Engineer: The target is a bacterial RelE/ParE family toxin from a type II toxin-antitoxin system: MKPLRFHPSVQRDINEAMDHYASISDSLGEGFWIELQEALANIEGAPGSHHFDQSGLRRFNLDRFPYNVLYVILEDRIRVQVVRHNSRRPSFGVRRSNG

The starting antibody Fv, numbered sequentially along each chain (H: heavy, L: light), is: VH: QVQLQESGAELMKPGASVKLSCKTSGYSSTLYSMEWLKQRPGHGLEWVGEIVTYIGITKYNEKFKGRATFTADTSSNMAYMQLSSLTTEDSAIYYCARTSNVGGPYMKYWGQGTSVTVSS VL: DIVMTQSPSSLSVSAGEKVTLSCKSSQSLLFEDRNINFLAWYQQKPGQAPKLLIYGASTRASGVPDRFTGSGSGTDFTLTISSVQAEDLAVYYCQNYRLNQKTFGAGTKLELK

In silico complex, binder last:
Amino acid sequence: MKPLRFHPSVQRDINEAMDHYASISDSLGEGFWIELQEALANIEGAPGSHHFDQSGLRRFNLDRFPYNVLYVILEDRIRVQVVRHNSRRPSFGVRRSNG
Amino acid sequence: QVQLQESGAELMKPGASVKLSCKTSGYSSTLYSMEWLKQRPGHGLEWVGEIVTYIGITKYNEKFKGRATFTADTSSNMAYMQLSSLTTEDSAIYYCARTSNVGGPYMKYWGQGTSVTVSS
Amino acid sequence: DIVMTQSPSSLSVSAGEKVTLSCKSSQSLLFEDRNINFLAWYQQKPGQAPKLLIYGASTRASGVPDRFTGSGSGTDFTLTISSVQAEDLAVYYCQNYRLNQKTFGAGTKLELK
């Protein structure tokens, strides 16, 4: 099982989403976090089983929250590229610098 | 296989501060919760608090709030707990425990425990 | 704070007996949106770190024998050992693991007669 790694900008992606839902209610913040953790666990456990986005990256859609996770499978790791709202343009986060 | 290695035993005087470390080895994701627990001899497990690594969110048991501080360095796979204003009641075994690589908030991996003794 | 109450505090049984350990929480551990109970059970033998047995109230962790069964929902949970073996002698802790609080019960000590 390959470890998950995250593009540095994903820290901001997650914190912004968490802050948004927590500002509405504690229950929504908790729900988003739970669904995100489930999504990341699914990606880690079965990284090759999810569809490709039109960007060429693999995509996992959250269930009740309008967010998706784009990622790529590398030789030694799985890199989460972006956590984004479904309403973002399809190119959002796709071409982030890898550092 | 993920493994946790805790720092060695500490002998402390009342009023001092101690900083305990917990190193994750093996393939692990950088986003997880590290939990810190206290167990006095003959007592049960007491949650001290947690840090969600990478994003930096911390939560503390109210009994330790203001005295316990959690930090983490994901580049070195290290997590730390600092406990200040020590009393003899702080003498205990302290565990670090963490969730799996990603997912489930249950404590799957456990360190071996660090003994802290506070004596006057 | 969520308070976790375990009963009995200790239990002495013969090998092969069925035992049931009780764990009650002061607030519901059921996250209704996902139908998930945030309750775990741990086994701790003398001189060792705790070992995860059950998560999600009823899911056995990898490598845990079939004789360990978790059940319950909301505020009332049980751990059942269908046929106690010598290696099962330990203290058993239940634990709430919701995001706001991670609290343990006081434990149930299981002893062999």

Analyst: Every structure and outcome here is a computational prediction, not an assay result.

Engineer: What happens with H:L31M and L:F31L together?

Analyst: Predicted affinity falls sharply. In the starting design, our reference, H:Leu31 in CDR-H1 packs against target Phe6 and Trp33, while L:Phe31 in CDR-L1 covers target Glu30, Gly31 and Ile34. Both replacements are hydrophobic but differently shaped. The mutant has no reliable pose, and neither mutation can be singled out.

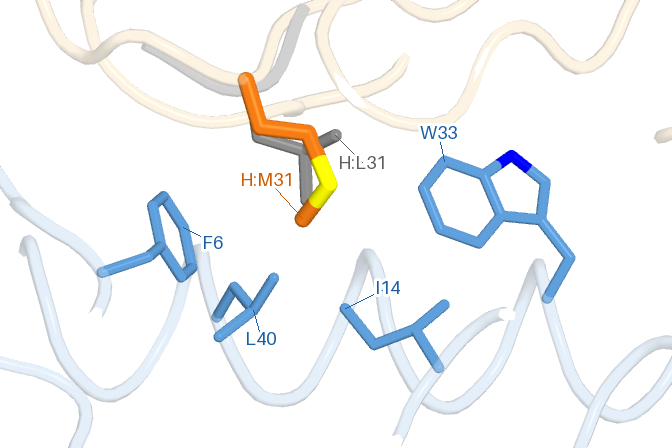
H:L31M near target Phe6, Ile14, Trp33 and Leu40, with the old side chain gray, the new one orange and the target blue. Here and below, any dashes link polar atoms that lie close in one sampled model; the text follows the consensus of the predictions, so the two can differ.

Engineer: What about L:D33T?

Analyst: The predicted effect is negative. L:Asp33 in CDR-L1 forms a salt bridge with Arg64, in a target loop. Threonine still touches that arginine but is neutral, so the lost charge pairing probably contributes.

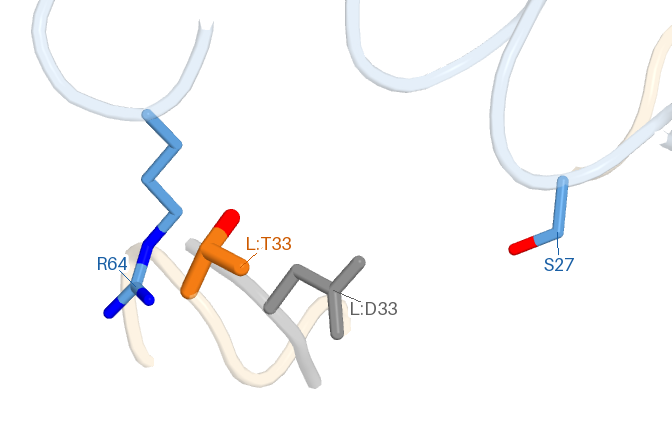
L:D33T with target Ser27 and Arg64.

Engineer: How does L:F31R fare?

Analyst: It is expected to be a much weaker binder. Arginine gains hydrogen bonds to target Ser27 and a salt bridge to Glu30, but gives up the ring's packing, and L:Asp33 loses target Arg64. The new polar contacts apparently cannot replace a flat ring lying against the helix.

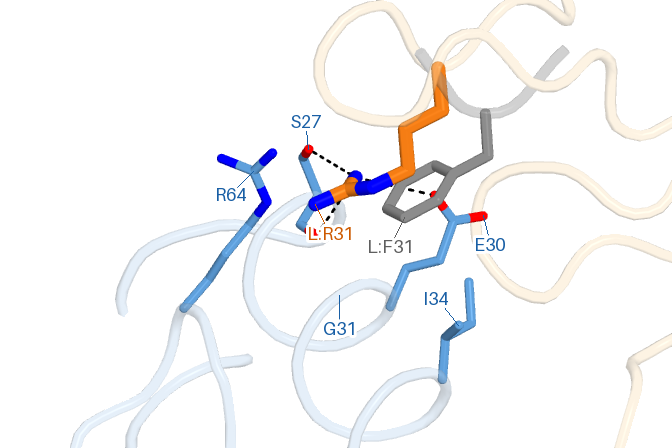
L:F31R with target Ser27, Glu30, Gly31 and Ile34.

Engineer: And H:I55Q with H:V102Y?

Analyst: That mutant comes out far behind in the prediction. H:Ile55 in CDR-H2 packs against target Gln11, Ile14 and Trp33, and H:Val102 in CDR-H3 against target Leu4 and Leu40. No dependable pose remains. Added polarity at the first site or bulk at the second could be responsible.

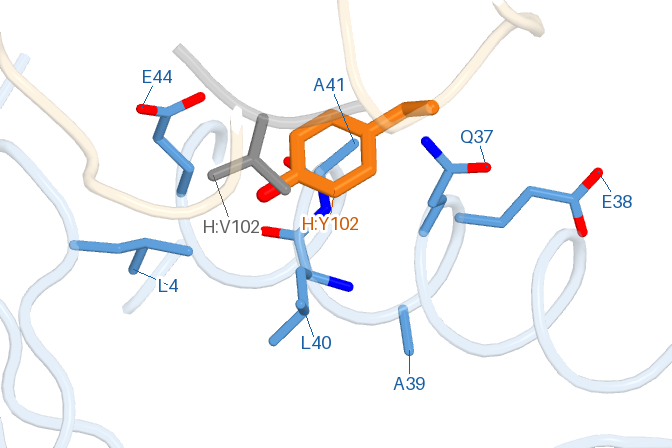
H:V102Y laid onto the earlier pose, near target Leu4, Leu40 and Glu44.

Engineer: What do H:S29D and L:D33H do?

Analyst: Predicted affinity is about unchanged, so the reference stays. H:Ser29 in CDR-H1 hydrogen-bonds to target Glu44 and the Leu4 backbone, whereas aspartate puts like charges together near Glu44. L:His33 replaces the salt bridge to target Arg64 with a backbone hydrogen bond. Both look unfavorable, but the pose shifts, and new packing on target Leu40 and Phe6 may compensate.

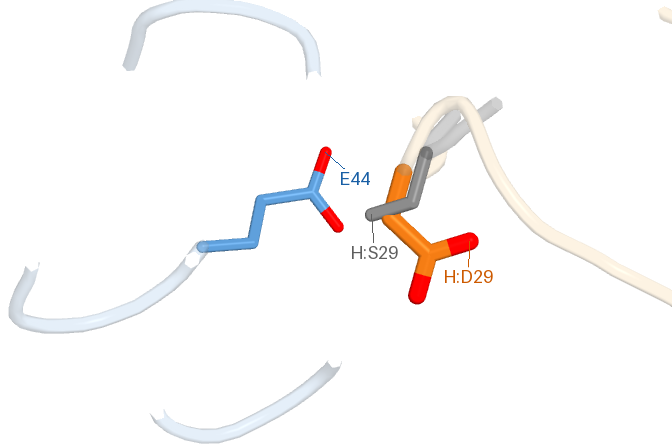
H:S29D near target Glu44, with the old binder laid onto the new pose.

Engineer: What does L:F38P give?

Analyst: A large fall in predicted affinity. L:Phe38 in CDR-L1 rests on target Ile34, and with proline the complex has no trustworthy pose. Proline removes the aromatic surface and constrains the backbone, and either could matter.

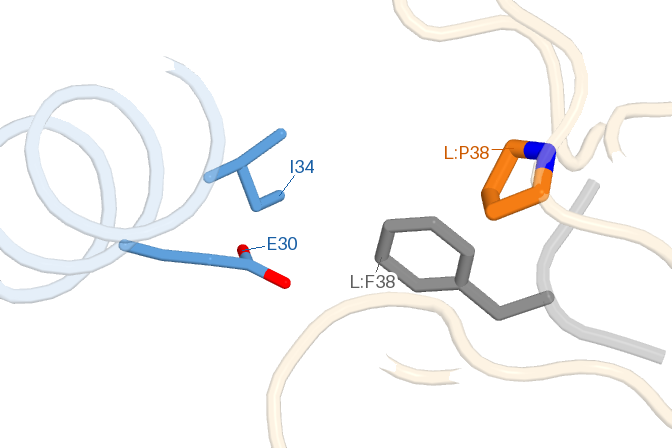
L:F38P with target Glu30 and Ile34.

Engineer: And L:R34P?

Analyst: The predicted effect is strongly negative. L:Arg34 in CDR-L1 forms salt bridges with Glu35 and Glu38 on a target helix. Proline cannot pair with these acids and may distort the loop. The mutant's placement is uncertain.

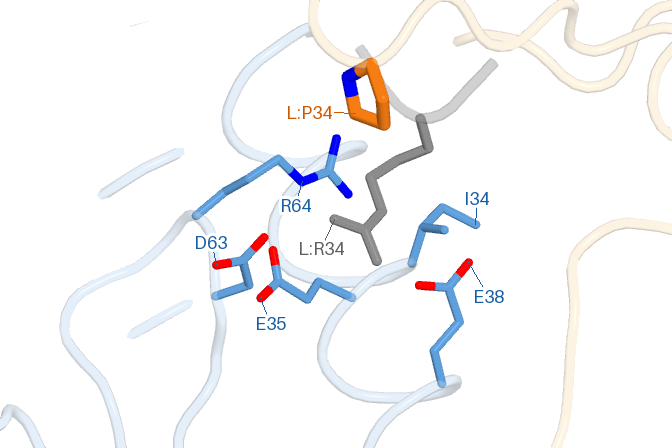
L:R34P with target Ile34, Glu35 and Glu38.

Engineer: What about L:R34G at the same position?

Analyst: It too is expected to be a far weaker binder, again without a reliable pose. Flexible glycine and rigid proline both remove the long, positive side chain, which suggests that the salt bridges matter, although either could also disturb the loop.

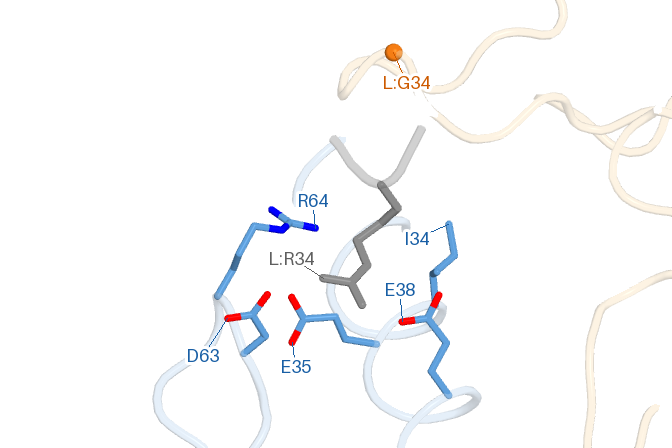
L:R34G laid onto the earlier pose, near target Glu35 and Glu38.

Engineer: How do H:T30S and H:Y54F fare together?

Analyst: Predicted affinity rises greatly, and this mutant becomes the reference. H:Thr30 in CDR-H1 packs against target Arg5; in the shifted pose, the smaller serine hydrogen-bonds to target Glu44 and the Leu4 backbone. In CDR-H2, H:Phe54 keeps tyrosine's packing on target Phe6 but drops its hydrogen bonds to His7 and Gln11. H:Leu31 moves from target Phe6 onto Leu4, Leu40 and Ala41. The binder may sit better this way, though this pair alone cannot apportion the credit.

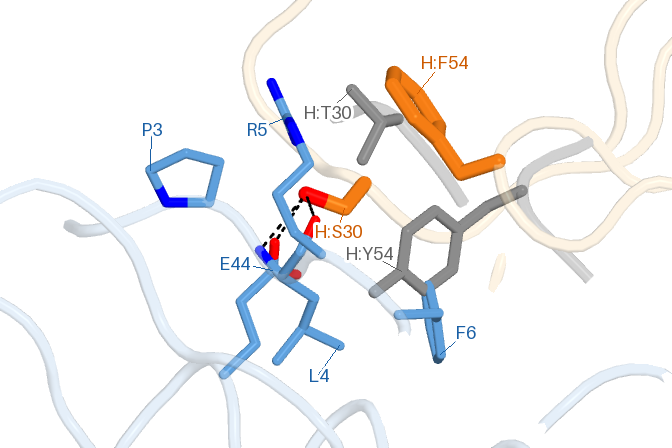
H:T30S and H:Y54F near target Leu4, Arg5, Phe6 and Glu44, with the old binder laid onto the new pose.

Engineer: What happens with H:I55V and L:E32K?

Analyst: They come out level in the prediction and are not kept. H:Ile55 now packs against target Phe6, Gln11 and Ile14. The shorter valine retains Ile14, and its backbone hydrogen bond moves from Gln11 to Asn15 as the pose shifts. Neither L:Glu32 nor L:Lys32, in CDR-L1, touches the target consistently.

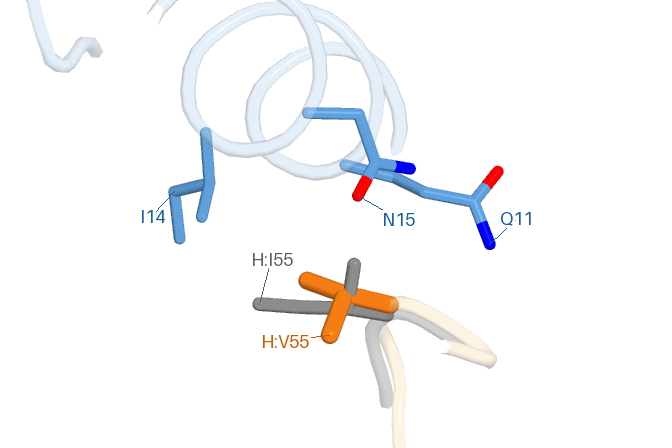
H:I55V near target Gln11, Ile14 and Asn15, with the old binder laid onto the new pose.

Engineer: And H:I55V paired with L:Q101P?

Analyst: This mutant comes out behind in the prediction. Valine makes the same contacts as in the previous mutant, and in both H:Ser30 loses target Leu4. Neither L:Gln101 nor L:Pro101, in CDR-L3, has a steady target contact. Proline might alter that loop, but the contacts do not explain the difference.

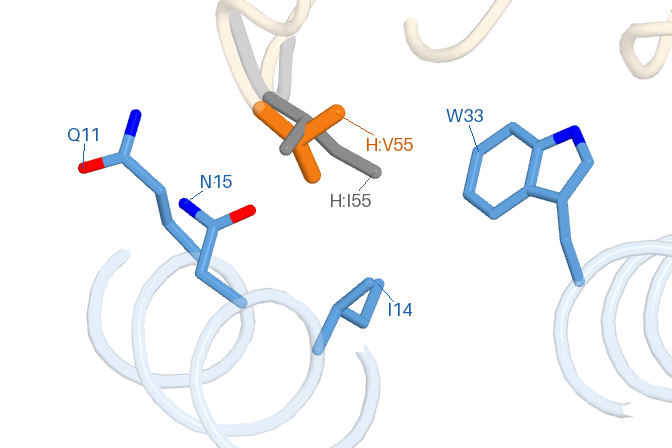
H:I55V near target Gln11, Ile14, Asn15 and Trp33, with the old binder laid onto the new pose.

Engineer: What does H:S29L do?

Analyst: Predicted affinity falls. Leucine cannot make serine's hydrogen bond to target Glu44 and finds no lasting contact instead. Neighboring H:Ser30 also loses its hydrogen bonds to target Leu4 and, through its own backbone, Glu44. Extra CDR-H2 packing on target Trp33 seems insufficient compensation.

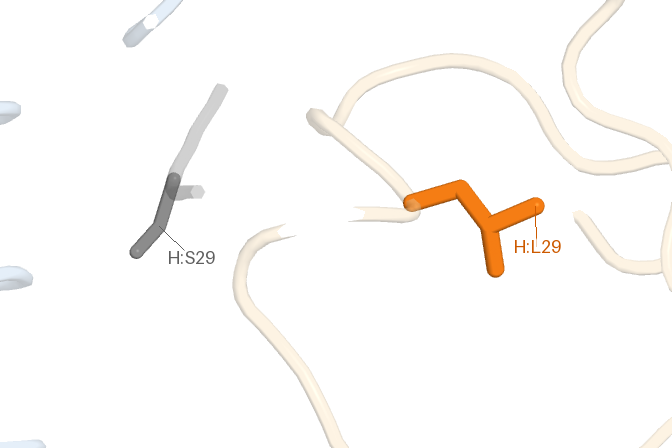
H:S29L with the old binder laid onto the new pose and no target residue close enough to draw.

Engineer: How about L:D33I?

Analyst: It is expected to be a weaker binder. Isoleucine packs against target Leu28 and makes a backbone hydrogen bond to Arg64, but the salt bridge goes. The pose shifts, and H:Ser29 loses target Glu44. With the threonine result, this suggests that the charge helps, though the histidine-containing pair held level without it.

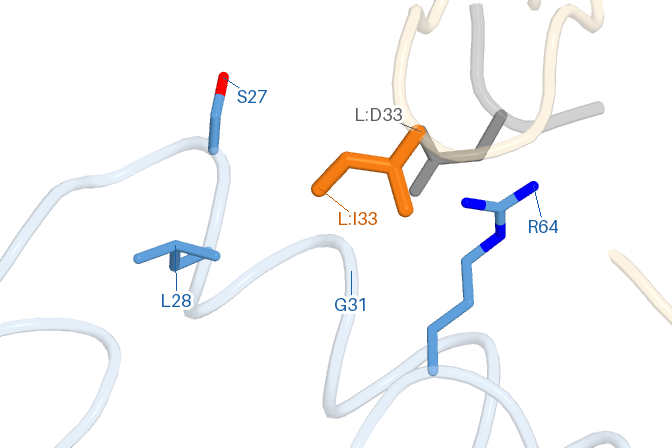
L:D33I with target Ser27, Leu28, Gly31 and Arg64.

Engineer: What is the effect of L:R98K?

Analyst: Predicted affinity hardly moves, and the reference stands. L:Arg98 in CDR-L3 forms a salt bridge with target Glu30, which the shorter lysine only grazes. L:Leu99 gains packing on target Glu30 and Trp33, perhaps offsetting the loss.

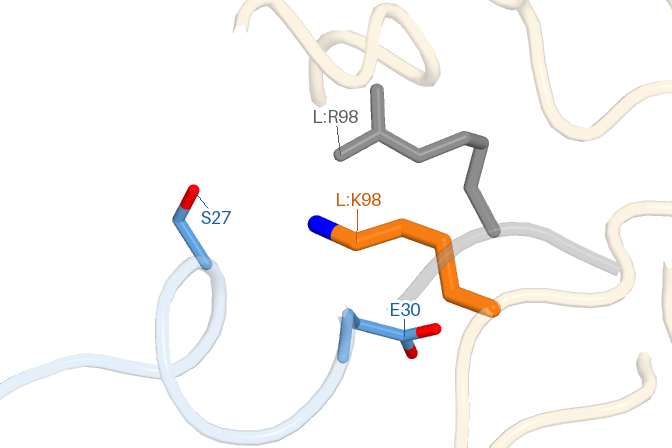
L:R98K with target Ser27 and Glu30.

Engineer: And H:V52A?

Analyst: The predicted effect is positive, making this the new reference. Like valine, alanine at this CDR-H2 position packs against target Trp33, and H:Ile55 gains contact with target Val10. The smaller side chain may let the loop settle closer around the bulky tryptophan.

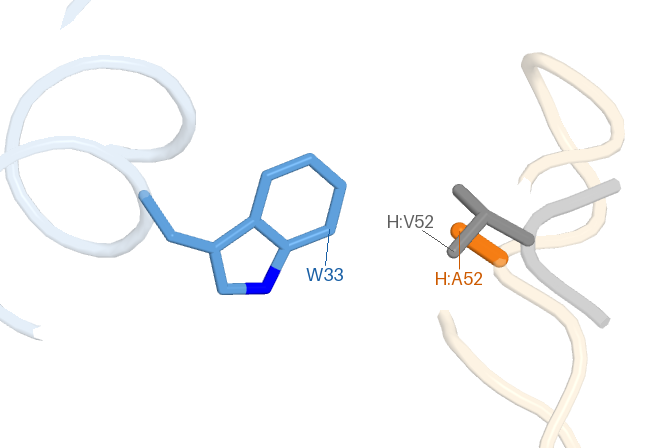
H:V52A with target Trp33.

Engineer: What happens with H:F54Y?

Analyst: Predicted affinity drops steeply. H:Phe54 sits against target Phe6, Trp33 and Gln37, and restoring the hydroxyl leaves no credible pose. Burying a polar group among those rings may be costly. This isolates a preference for phenylalanine in the current reference, without showing what H:Ser30 contributes.

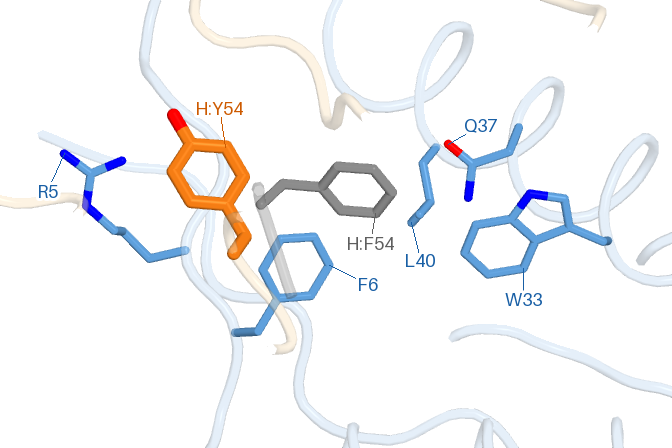
H:F54Y with target Phe6, Trp33, Gln37 and Leu40.

Engineer: What about L:F31T with L:R34Y?

Analyst: The pair comes out well behind in the prediction, a large loss. L:Thr31 only brushes target Glu30, where phenylalanine also covers Gly31 and Ile34. L:Tyr34 packs on target Ile34 but forfeits the salt bridge to Glu38, and the pose shifts. Both positions are sensitive in earlier single mutants, so either could be responsible.

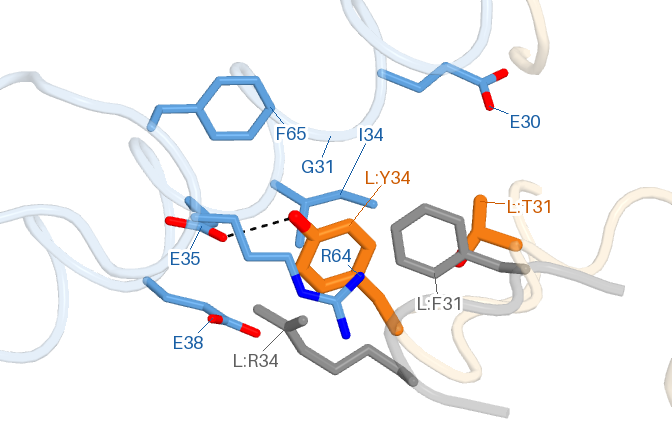
L:F31T and L:R34Y with target Glu30, Gly31, Ile34 and Glu38.

Engineer: And L:F38V with L:R98K?

Analyst: The predicted effect is negative. L:Val38 no longer reaches target Ile34, L:Lys98 has no steady hold on target Glu30, and L:Phe31 loses target Glu30 and Gly31. L:R98K alone is neutral on the previous reference, so the missing ring is the likelier cause.

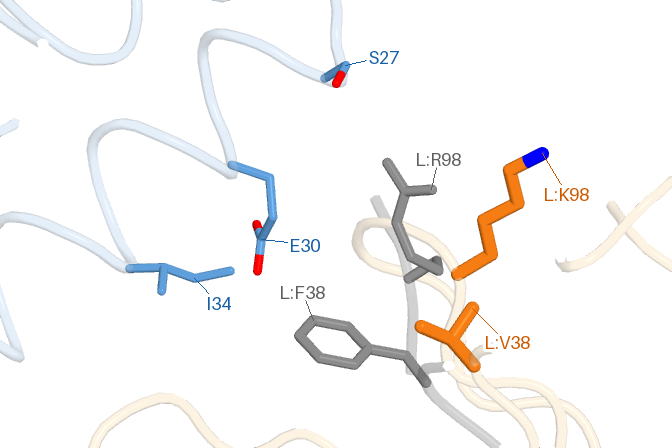
L:F38V and L:R98K with target Ser27, Glu30 and Ile34.

Engineer: Which design is best overall?

Analyst: The reference carrying H:T30S, H:V52A and H:Y54F. It has a confidently modelled interface and is expected to be a much stronger binder than the starting design.

Its sequence is: VH: QVQLQESGAELMKPGASVKLSCKTSGYSSSLYSMEWLKQRPGHGLEWVGEIATFIGITKYNEKFKGRATFTADTSSNMAYMQLSSLTTEDSAIYYCARTSNVGGPYMKYWGQGTSVTVSS VL: DIVMTQSPSSLSVSAGEKVTLSCKSSQSLLFEDRNINFLAWYQQKPGQAPKLLIYGASTRASGVPDRFTGSGSGTDFTLTISSVQAEDLAVYYCQNYRLNQKTFGAGTKLELK

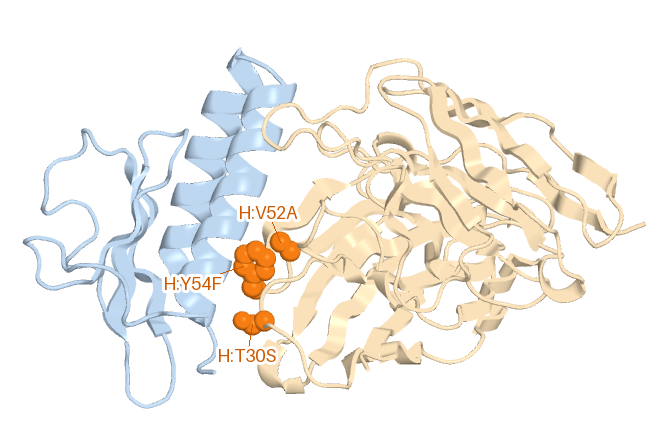
The whole final complex, target pale blue and binder pale orange, with side chains that differ from the start as orange spheres.

Engineer: What does this target want from a binder?

Analyst: On the heavy chain, the predictions favor a closely fitted hydrophobic surface: small H:Ala52 against target Trp33, and hydroxyl-free H:Phe54 against target Phe6 and Trp33. H:Leu31 covers target Leu4, Leu40 and Ala41, while H:Ile55 and H:Ile57 lie along the target helix around Gln11. Beside this surface, small, polar H:Ser29 and H:Ser30 hydrogen-bond to target Glu44.

On the light chain, they favor aromatic L:Phe31 and L:Phe38 around target Ile34, flanked by complementary charges: L:Arg34 for target Glu38 and L:Asp33 for target Arg64. The salt bridge from L:Arg98 to target Glu30 appears more dispensable.

They disfavor tyrosine at H:54 in the final design, leucine at H:29, replacing either light-chain ring, and removing the positive side chain at L:34. New polar contacts should not be expected to make up for lost aromatic packing.